Designing a nanobody against a phage head-tail connector protein

The target is a phage gp6-like head-tail connector protein from Bacillota, possibly a single domain of it: MSSADVLVECKRGMDIPDDNTEFDGVLSQKIMIVKAFARGAGVSDAMLADDLGIGMIVLGVSDLWNQESGEVKFSSAFQLFLNQLAIRSRG

The starting binder is a nanobody (VHH): QVQLVESGGGLVQPGGSLRLSCAASRSVSPRDLWGWYRQAPGKERESVASHLRSGLTAYADSVKGRFTISRDNAKNTVYLQMNSLKPEDTAVYYCTTKSMRGGPESWGQGTQVTVSS

Here is the predicted structure of the unmutated complex.
Amino acid sequence: MSSADVLVECKRGMDIPDDNTEFDGVLSQKIMIVKAFARGAGVSDAMLADDLGIGMIVLGVSDLWNQESGEVKFSSAFQLFLNQLAIRSRG
Amino acid sequence: QVQLVESGGGLVQPGGSLRLSCAASRSVSPRDLWGWYRQAPGKERESVASHLRSGLTAYADSVKGRFTISRDNAKNTVYLQMNSLKPEDTAVYYCTTKSMRGGPESWGQGTQVTVSS
């Protein structure tokens, strides 16, 4: 699934219309942060492209979106998906 | 805020099964996160299962293969099917939902699950 597909999924997850591009830049930056965090935790690029990986990225972006300025804290739900994908990346 | 009501807890022998239900007071978006957490006496609350949307679920290592989260959008209800129960599964189980757009999580008041001979 392409980078454009992840951005579209993030917008849909947060009820932002497909044709509203106001937040595309901020969302793209958050997508990059979540992907970098997941790679650091052992998630492969193949698993990041998987549907479960896309779901985890959307959740991680939502977690960052809802943070107060200066905080980076991922939810327990994100951690469940992250652990599951990291395990699959080793197999 | 949506109100959540858990049911289906109880006393069961090791190896048994229970199905927890969590009904929402109103429609919850199909894209919103549902979760189950549990808290045993003297322990911190831990995430057990999460449902993001159809086919996208995740579980704590301690329950993987034994517990299944599922959702019925028409009934505004999420379920936790718990099989092969162990004494260490004894806890109060809480259901949660969270908007992906932000705002506070909604939490139920909990349902007790006790696994004992």
């Amino acid at each position: 699934m392409s980078s454009a597909d992840v951005l579209v999924e993030c917008k849909r997850g947060m009820d932002i219309p497909d044709d509203n591009t106001e937040f595309d830049g901020v969302l793209s930056q958050k997508i990059m942060i979540v992907k970098a965090f997941a790679r650091g935790a052992g998630v492969s690029d193949a698993m990041l492209a998987d549907d479960l990986g896309i779901g985890m990225i959307v959740l991680g972006v939502s977690d960052l979106w809802n943070q107060e300025s200066g905080e980076v804290k991922f939810s327990s739900a994100f951690q469940l998906f992250l652990n599951q994908l990291a395990i699959r990346s080793r197999g | 805020q949506v109100q959540l009501v858990e049911s289906g807890g109880g006393l069961v022998q090791p190896g048994g099964s229970l199905r927890l239900s969590c009904a929402a007071s109103r429609s919850v978006s199909p894209r919103d996160l549902w979760g189950w957490y549990r808290q045993a006496p003297g322990k911190e609350r831990e995430s057990v299962a999460s449902h993001l949307r159809s086919g996208l679920t995740a579980y704590a290592d301690s329950v993987k293969g034994r517990f299944t989260i599922s959702r019925d959008n028409a009934k505004n209800t999420v379920y936790l099917q718990m099989n092969s129960l162990k004494p260490e599964d004894t806890a109060v189980y809480y259901c949660t939902t969270k908007s992906m757009r932000g705002g506070p999580e909604s939490w139920g008041q909990g349902t007790q699950v006790t696994v004992s001979s």

The site is mostly helical. It includes a stretch of the target from E9 to D15, a helix running from D51 to N66, and a largely nonpolar face around A77, L80 and F81. The binder meets it with all three variable loops (CDRs) and some framework. Numbering is sequential along each chain and follows no antibody scheme. All structures and binding effects here are predicted, and none has been measured.

Each trial edits the current lead, initially the starting design, and is compared with it. Edited residues always belong to the binder.

Trial 1. Given L33→R in CDR1, the model expects diminished binding. Leucine rests against the target's A77, whereas arginine reaches target L59 and forms a salt bridge with D63. Despite that, CDR2 loses contact with target D51 and a hydrogen bond to Q84, so the new charge pair may come at the neighboring loop's expense.

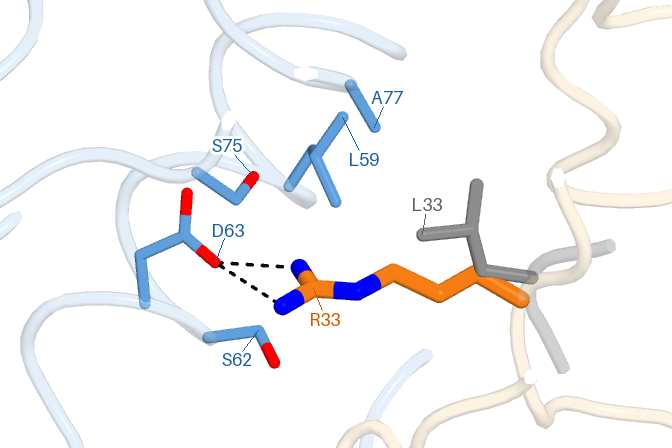
L33→R near target L59, D63 and A77, with the old side chain gray, the new one orange and target residues blue. Throughout, dashed lines are the polar contacts of just the one model drawn; the text counts only contacts that most of the models share.

Trial 2. Once R53→Y/R101→P is introduced, the nanobody becomes a far weaker binder in the model. In the current lead, R53 of CDR2 pairs with target E9, and R101 of CDR3 lies against target M14 and D15. The variant cannot be placed reliably. Losing positive charge near acidic residues could be responsible, as could proline's constraint on the loop.

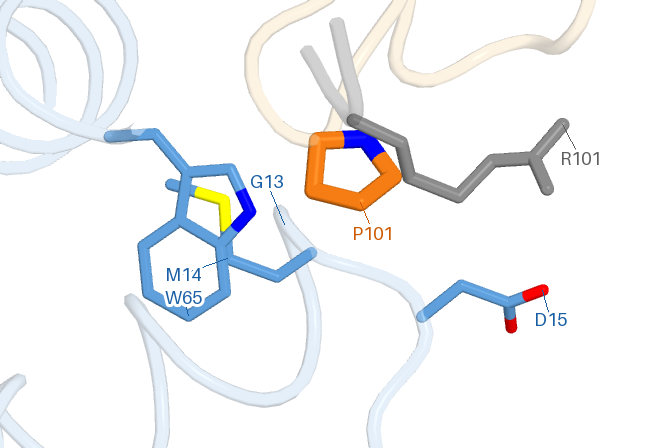
R101→P with target M14, D15 and W65.

Trial 3. Note that R31→F/L33→P/L52→D is expected to weaken the complex greatly. The original residues touch target R12, A77 and G55, respectively, but no dependable binding arrangement emerges for their replacements. A proline in CDR1 and a charge at a nonpolar CDR2 contact are both plausible costs.

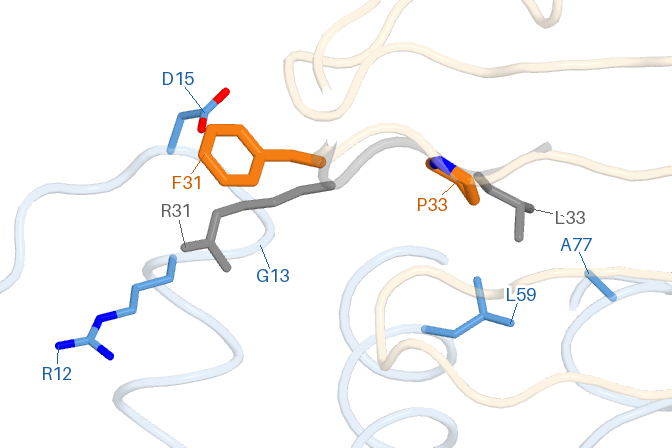
R31→F/L33→P laid onto the earlier pose, near target R12, L59 and A77.

Trial 4. With L56→N in CDR2, predicted binding is diminished. Leucine covers the target's D51 and L52, while asparagine reaches only the latter. This single edit suggests that the spot prefers a hydrocarbon side chain to a small polar amide.

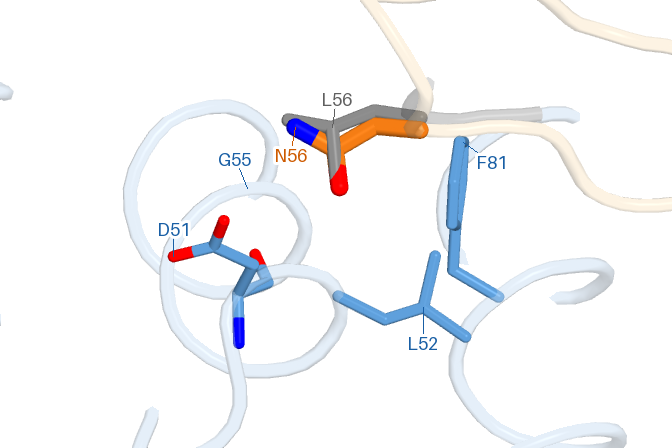
L56→N beside target D51 and L52.

Trial 5. Once R53→I is made, the modelled binder holds less tightly. Isoleucine leans on target R12 but cannot replace the salt bridge to E9. The binder also loses contacts with target D51, Q84 and L59, so the arginine may help seat the wider interface.

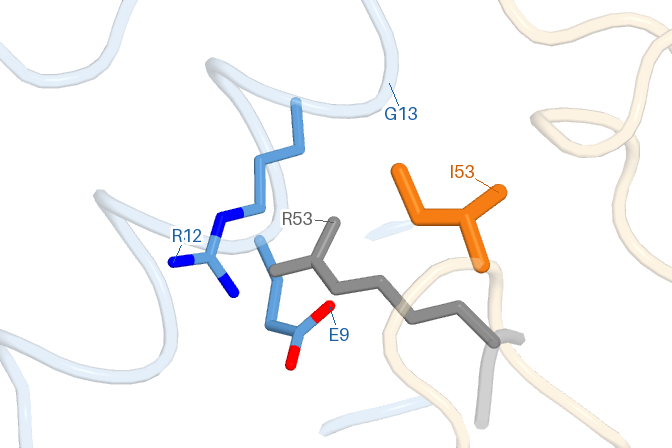
R53→I near target E9 and R12, with the old binder laid onto the new pose.

Trial 6. The CDR3 edit K98→R is expected to strengthen the complex. Lysine only grazes target D63, whereas arginine forms a salt bridge with it and a hydrogen bond to target S62. Binder R101 also gains hydrogen bonds to the backbone of target M14 and D15. The charge is the same, so arginine's longer reach and flat, donor-rich tip probably explain the gain. This variant becomes the current lead.

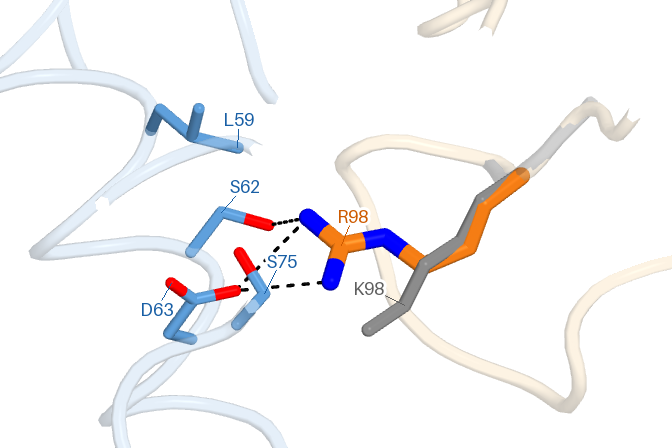
K98→R beside target S62 and D63.

Trial 7. Given L33→M, the model expects poorer binding. Methionine keeps the contact with target A77 and adds L59, while binder R101 loses its bond to the D15 backbone. The extra flexibility may carry a cost, but the contacts do not clearly explain the result.

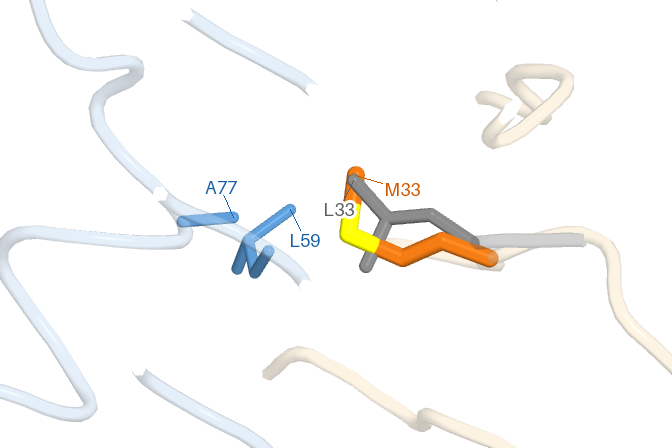
L33→M with target L59 and A77.

Trial 8. With Y59→L in CDR2, the nanobody is predicted to be neither a tighter nor a weaker binder. Tyrosine makes a backbone hydrogen bond to target Q84, while leucine only brushes L80 and Q84. Neither the ring nor that bond seems to contribute much. The current lead keeps tyrosine.

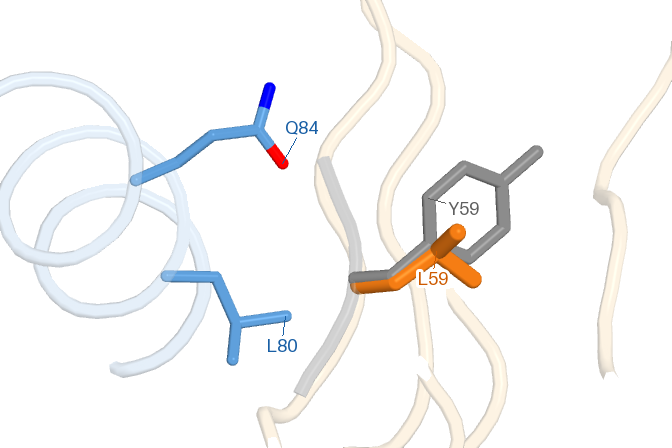
Y59→L near target L80 and Q84.

Trial 9. Note that M100→L/G102→S, both in CDR3, is expected to strengthen the complex. Methionine lies against target V58, L59 and S62. Leucine instead sits against G13 and S62, keeping the backbone hydrogen bond to S62 and adding one to N66. Serine gives up glycine's backbone bond to N66, and binder R101 gains one to target W65. The loop may be better seated, though neither edit can take the credit alone. Both enter the current lead.

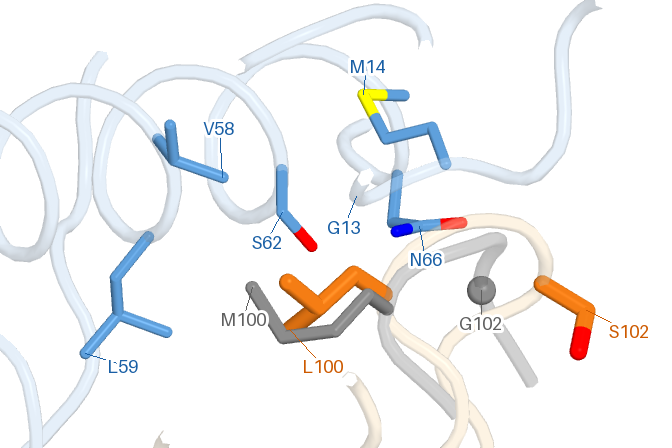
M100→L/G102→S among target G13, V58, S62 and N66.

Trial 10. Given Y59→T/L100→T/G103→Y, the model expects sharply diminished binding. Previously, Y59 bonded to target Q84, L100 nestled against G13 and S62, and G103 skimmed N66. The variant finds no convincing placement. Threonine may be too short and polar to replace L100, but the edits are not separated.

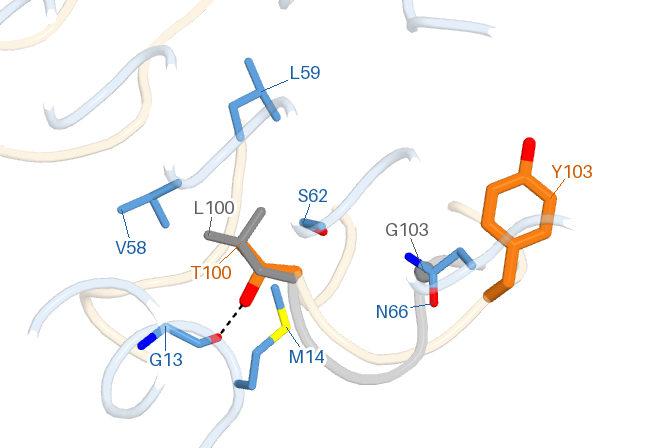
L100→T/G103→Y near target G13, S62 and N66.

Trial 11. Once L52→Y/R101→T is introduced, the binder becomes much weaker in the prediction. Position 52 keeps target G55 but trades F81 for L59. Threonine at 101 retains target M14 while losing both the packing and the backbone bond with W65, and binder R31 no longer rests on target R12. A short side chain at 101 may leave CDR3 poorly supported, although the bulky tyrosine could also be responsible.

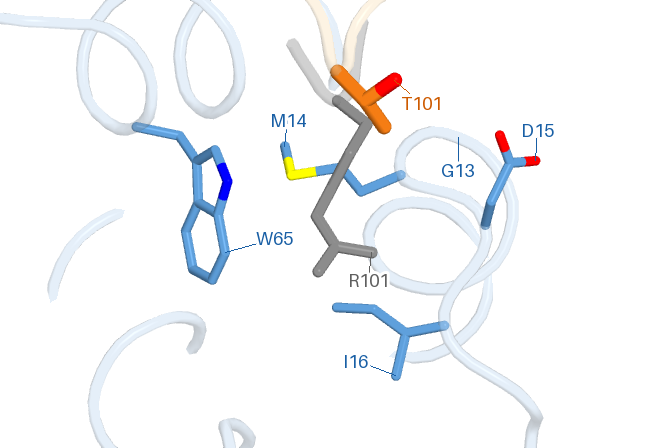
R101→T near target M14 and W65.

Trial 12. The pair R31→W/L100→I is expected to weaken the complex considerably. Tryptophan still touches target G13 but loses arginine's packing and hydrogen bond with R12. Isoleucine keeps G13 and S62 but drops the backbone bond to N66. Binder R101 gains a salt bridge to target D15 while losing its bond to W65, and framework S47 leaves target L80. The lost hydrogen bonds may outweigh the new charge pair.

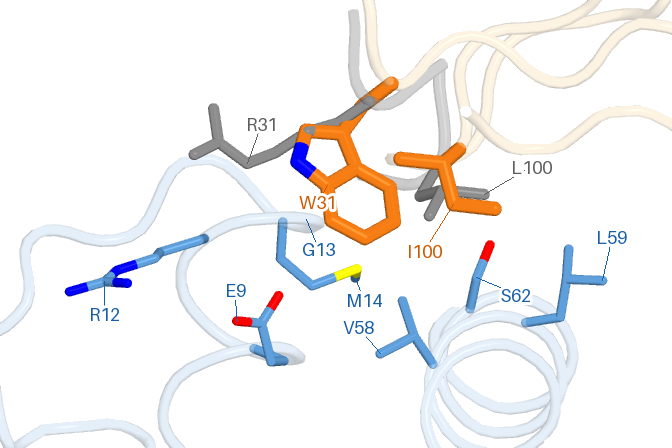
R31→W/L100→I with target R12, G13 and S62.

Trial 13. With L52→I/L56→E/R101→V, modelled binding is greatly diminished. Isoleucine preserves the contacts with target G55 and F81 and adds L59. Glutamate keeps leucine's contacts but puts a negative charge beside target D51, and valine touches M14 and D15 while losing W65. Charge repulsion and the missing arginine are the likeliest causes.

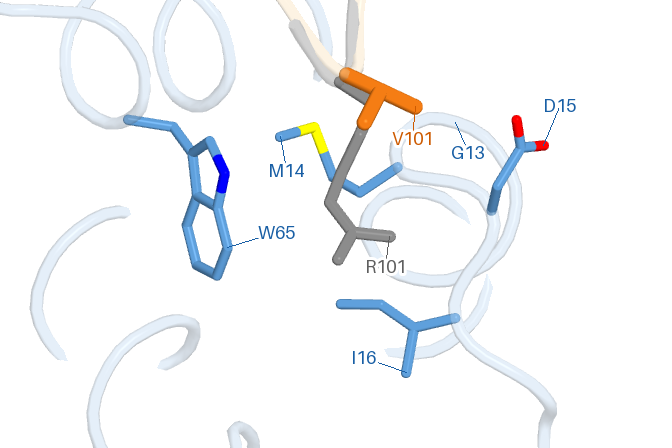
R101→V near target M14, D15 and W65.

Trial 14. Once L56→I/G103→Y/P104→V is introduced, the nanobody becomes a tighter binder in the model. Isoleucine keeps the target's D51 and L52 and adds F81. Where glycine hardly met the target, tyrosine lies across S62, D63 and N66 and hydrogen-bonds to D63. Neither residue at 104 makes a lasting contact.

Elsewhere, binder R98 shifts its hydrogen bond from target S62 to S75, framework Y37 exchanges packing for a hydrogen bond with S76, and binder L33 leaves A77. Broader coverage plausibly explains the gain, and all three edits join the current lead. G103→Y also appeared in trial 10, which shows how little a combined outcome says about one edit.

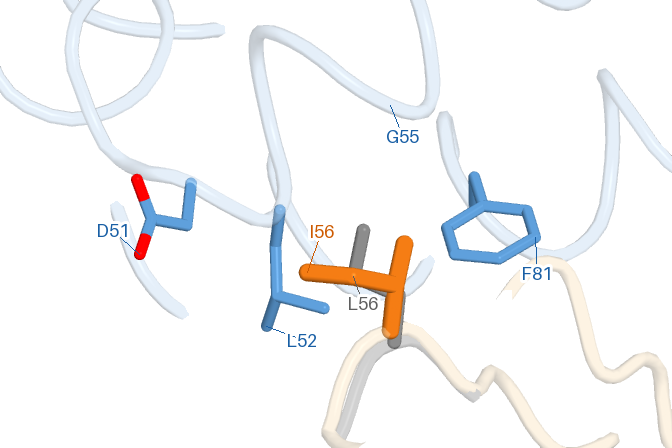
L56→I beside target D51, L52 and F81.

Trial 15. Note that L33→H is expected to weaken the complex greatly. Both side chains touch target L59. Binder S50 gains target F81, but binder I56 pulls away from the target's D51 and L52. The rigid, polar ring may disturb how CDR2 sits.

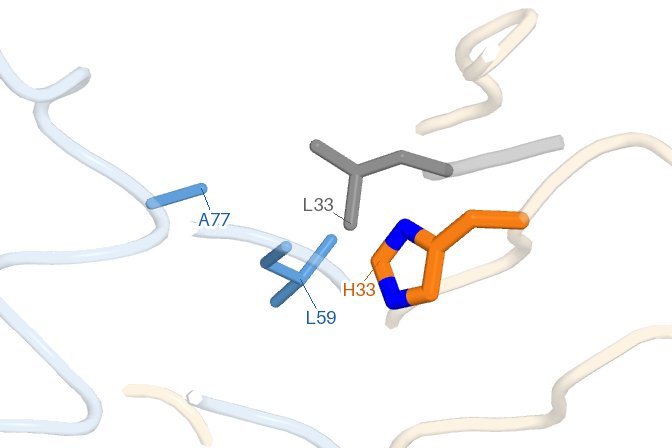
L33→H near target L59 and A77.

Trial 16. Given S50→N/R53→Y/L100→F, the model expects far poorer binding. Asparagine packs against target F81, which serine only skimmed. Tyrosine engages E9, G13 and V58, whereas arginine by now hardly reaches E9. Phenylalanine extends leucine's contacts to target C10, M14, V58, V61 and W65. However, the binder shifts, losing contacts from S47 to target L80, L52 to target L59 and I56 to target F81. The added bulk may force a poorer overall fit.

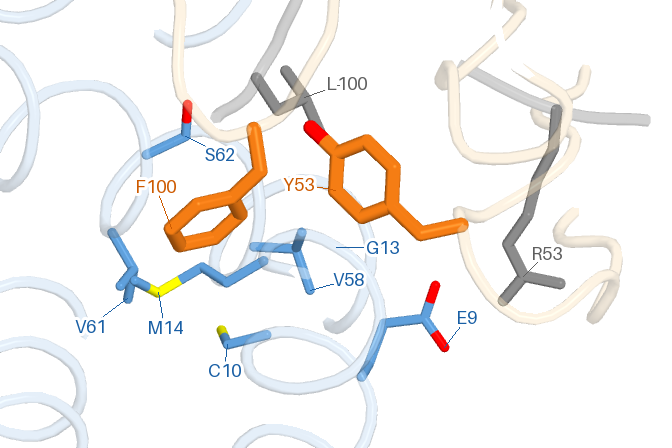
R53→Y/L100→F among target E9, G13, M14, V58 and S62.

Trial 17. Once S102→I is made, the binder is predicted to be weaker. Either residue only grazes target N66. Binder R98 switches from target S75 back to S62, R101 loses its bond to the M14 backbone, and binder L52 leaves target L59. The effect appears indirect, perhaps because a branched side chain changes the loop's shape.

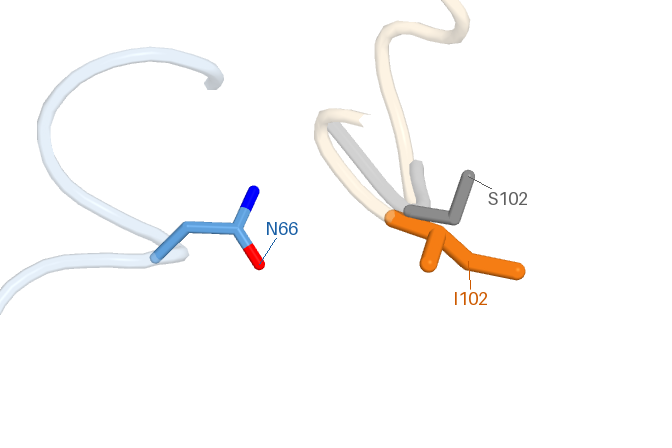
S102→I near target N66.

Trial 18. The combination S50→I/R98→N/S102→Q is expected to weaken the complex severely, and the model offers no trustworthy bound arrangement. Both serines had only marginal contacts, whereas R98 held target D63 and S75. Short, neutral asparagine cannot form that salt bridge, a likely cost, though crowding at 50 or a change at 102 may contribute.

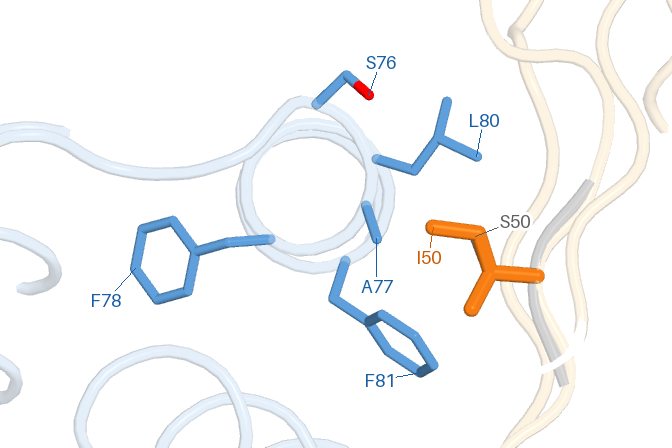
S50→I laid onto the earlier pose, near target A77, L80 and F81.

Trial 19. With Y59→A, predicted binding is essentially unaltered. The backbone bond to target Q84 gives way to slight contact with L80 and Q84, as it did with leucine. This side chain appears dispensable, and the current lead stands.

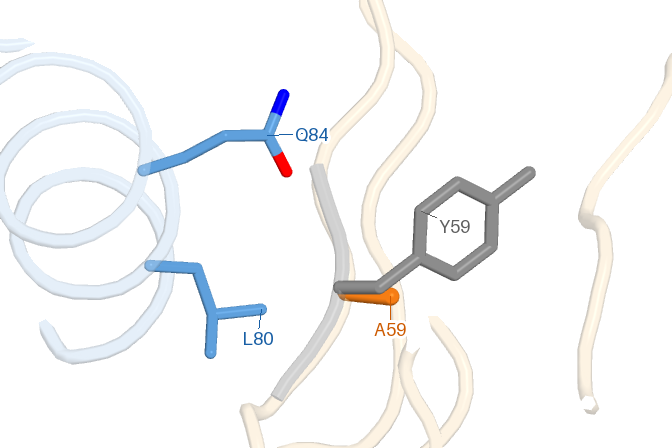
Y59→A near target L80 and Q84.

The best design overall comes from trial 14 and is predicted to bind far better than the start, with a confidently modelled interface. It carries L56→I/K98→R/M100→L/G102→S/G103→Y/P104→V: QVQLVESGGGLVQPGGSLRLSCAASRSVSPRDLWGWYRQAPGKERESVASHLRSGITAYADSVKGRFTISRDNAKNTVYLQMNSLKPEDTAVYYCTTRSLRSYVESWGQGTQVTVSS

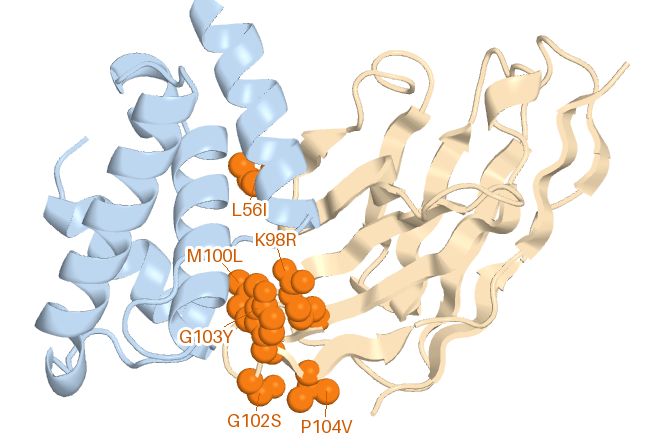
The final complex, with the target pale blue, the binder pale orange and side chains that differ from the start as orange spheres.

What does this target want from a binder? In CDR3, the predictions favor arginine at 98 to pair with target D63, the only gain traced to a single edit. They also favor leucine at 100 against G13 and S62, arginine at 101 along M14, a small serine at 102, and tyrosine at 103 over S62, D63 and N66. Most of these preferences rest on combined edits.

In CDR1 and CDR2, the predictions favor medium-sized aliphatic side chains: leucine at 33 against target L59, leucine at 52 against G55 and L59, and isoleucine at 56 against the target's D51, L52 and F81. They favor keeping binder R31, which bonds to the target's R12 backbone, and R53 near E9. Binder T57 and A58 hold the face formed by target L80, F81 and Q84, while position 59 tolerates smaller side chains.

The predictions argue against replacing L33, putting a polar or acidic residue at 56, shortening R98 or R101, and placing isoleucine at 102. They also caution against bulk that adds local contacts while displacing the rest of the binder.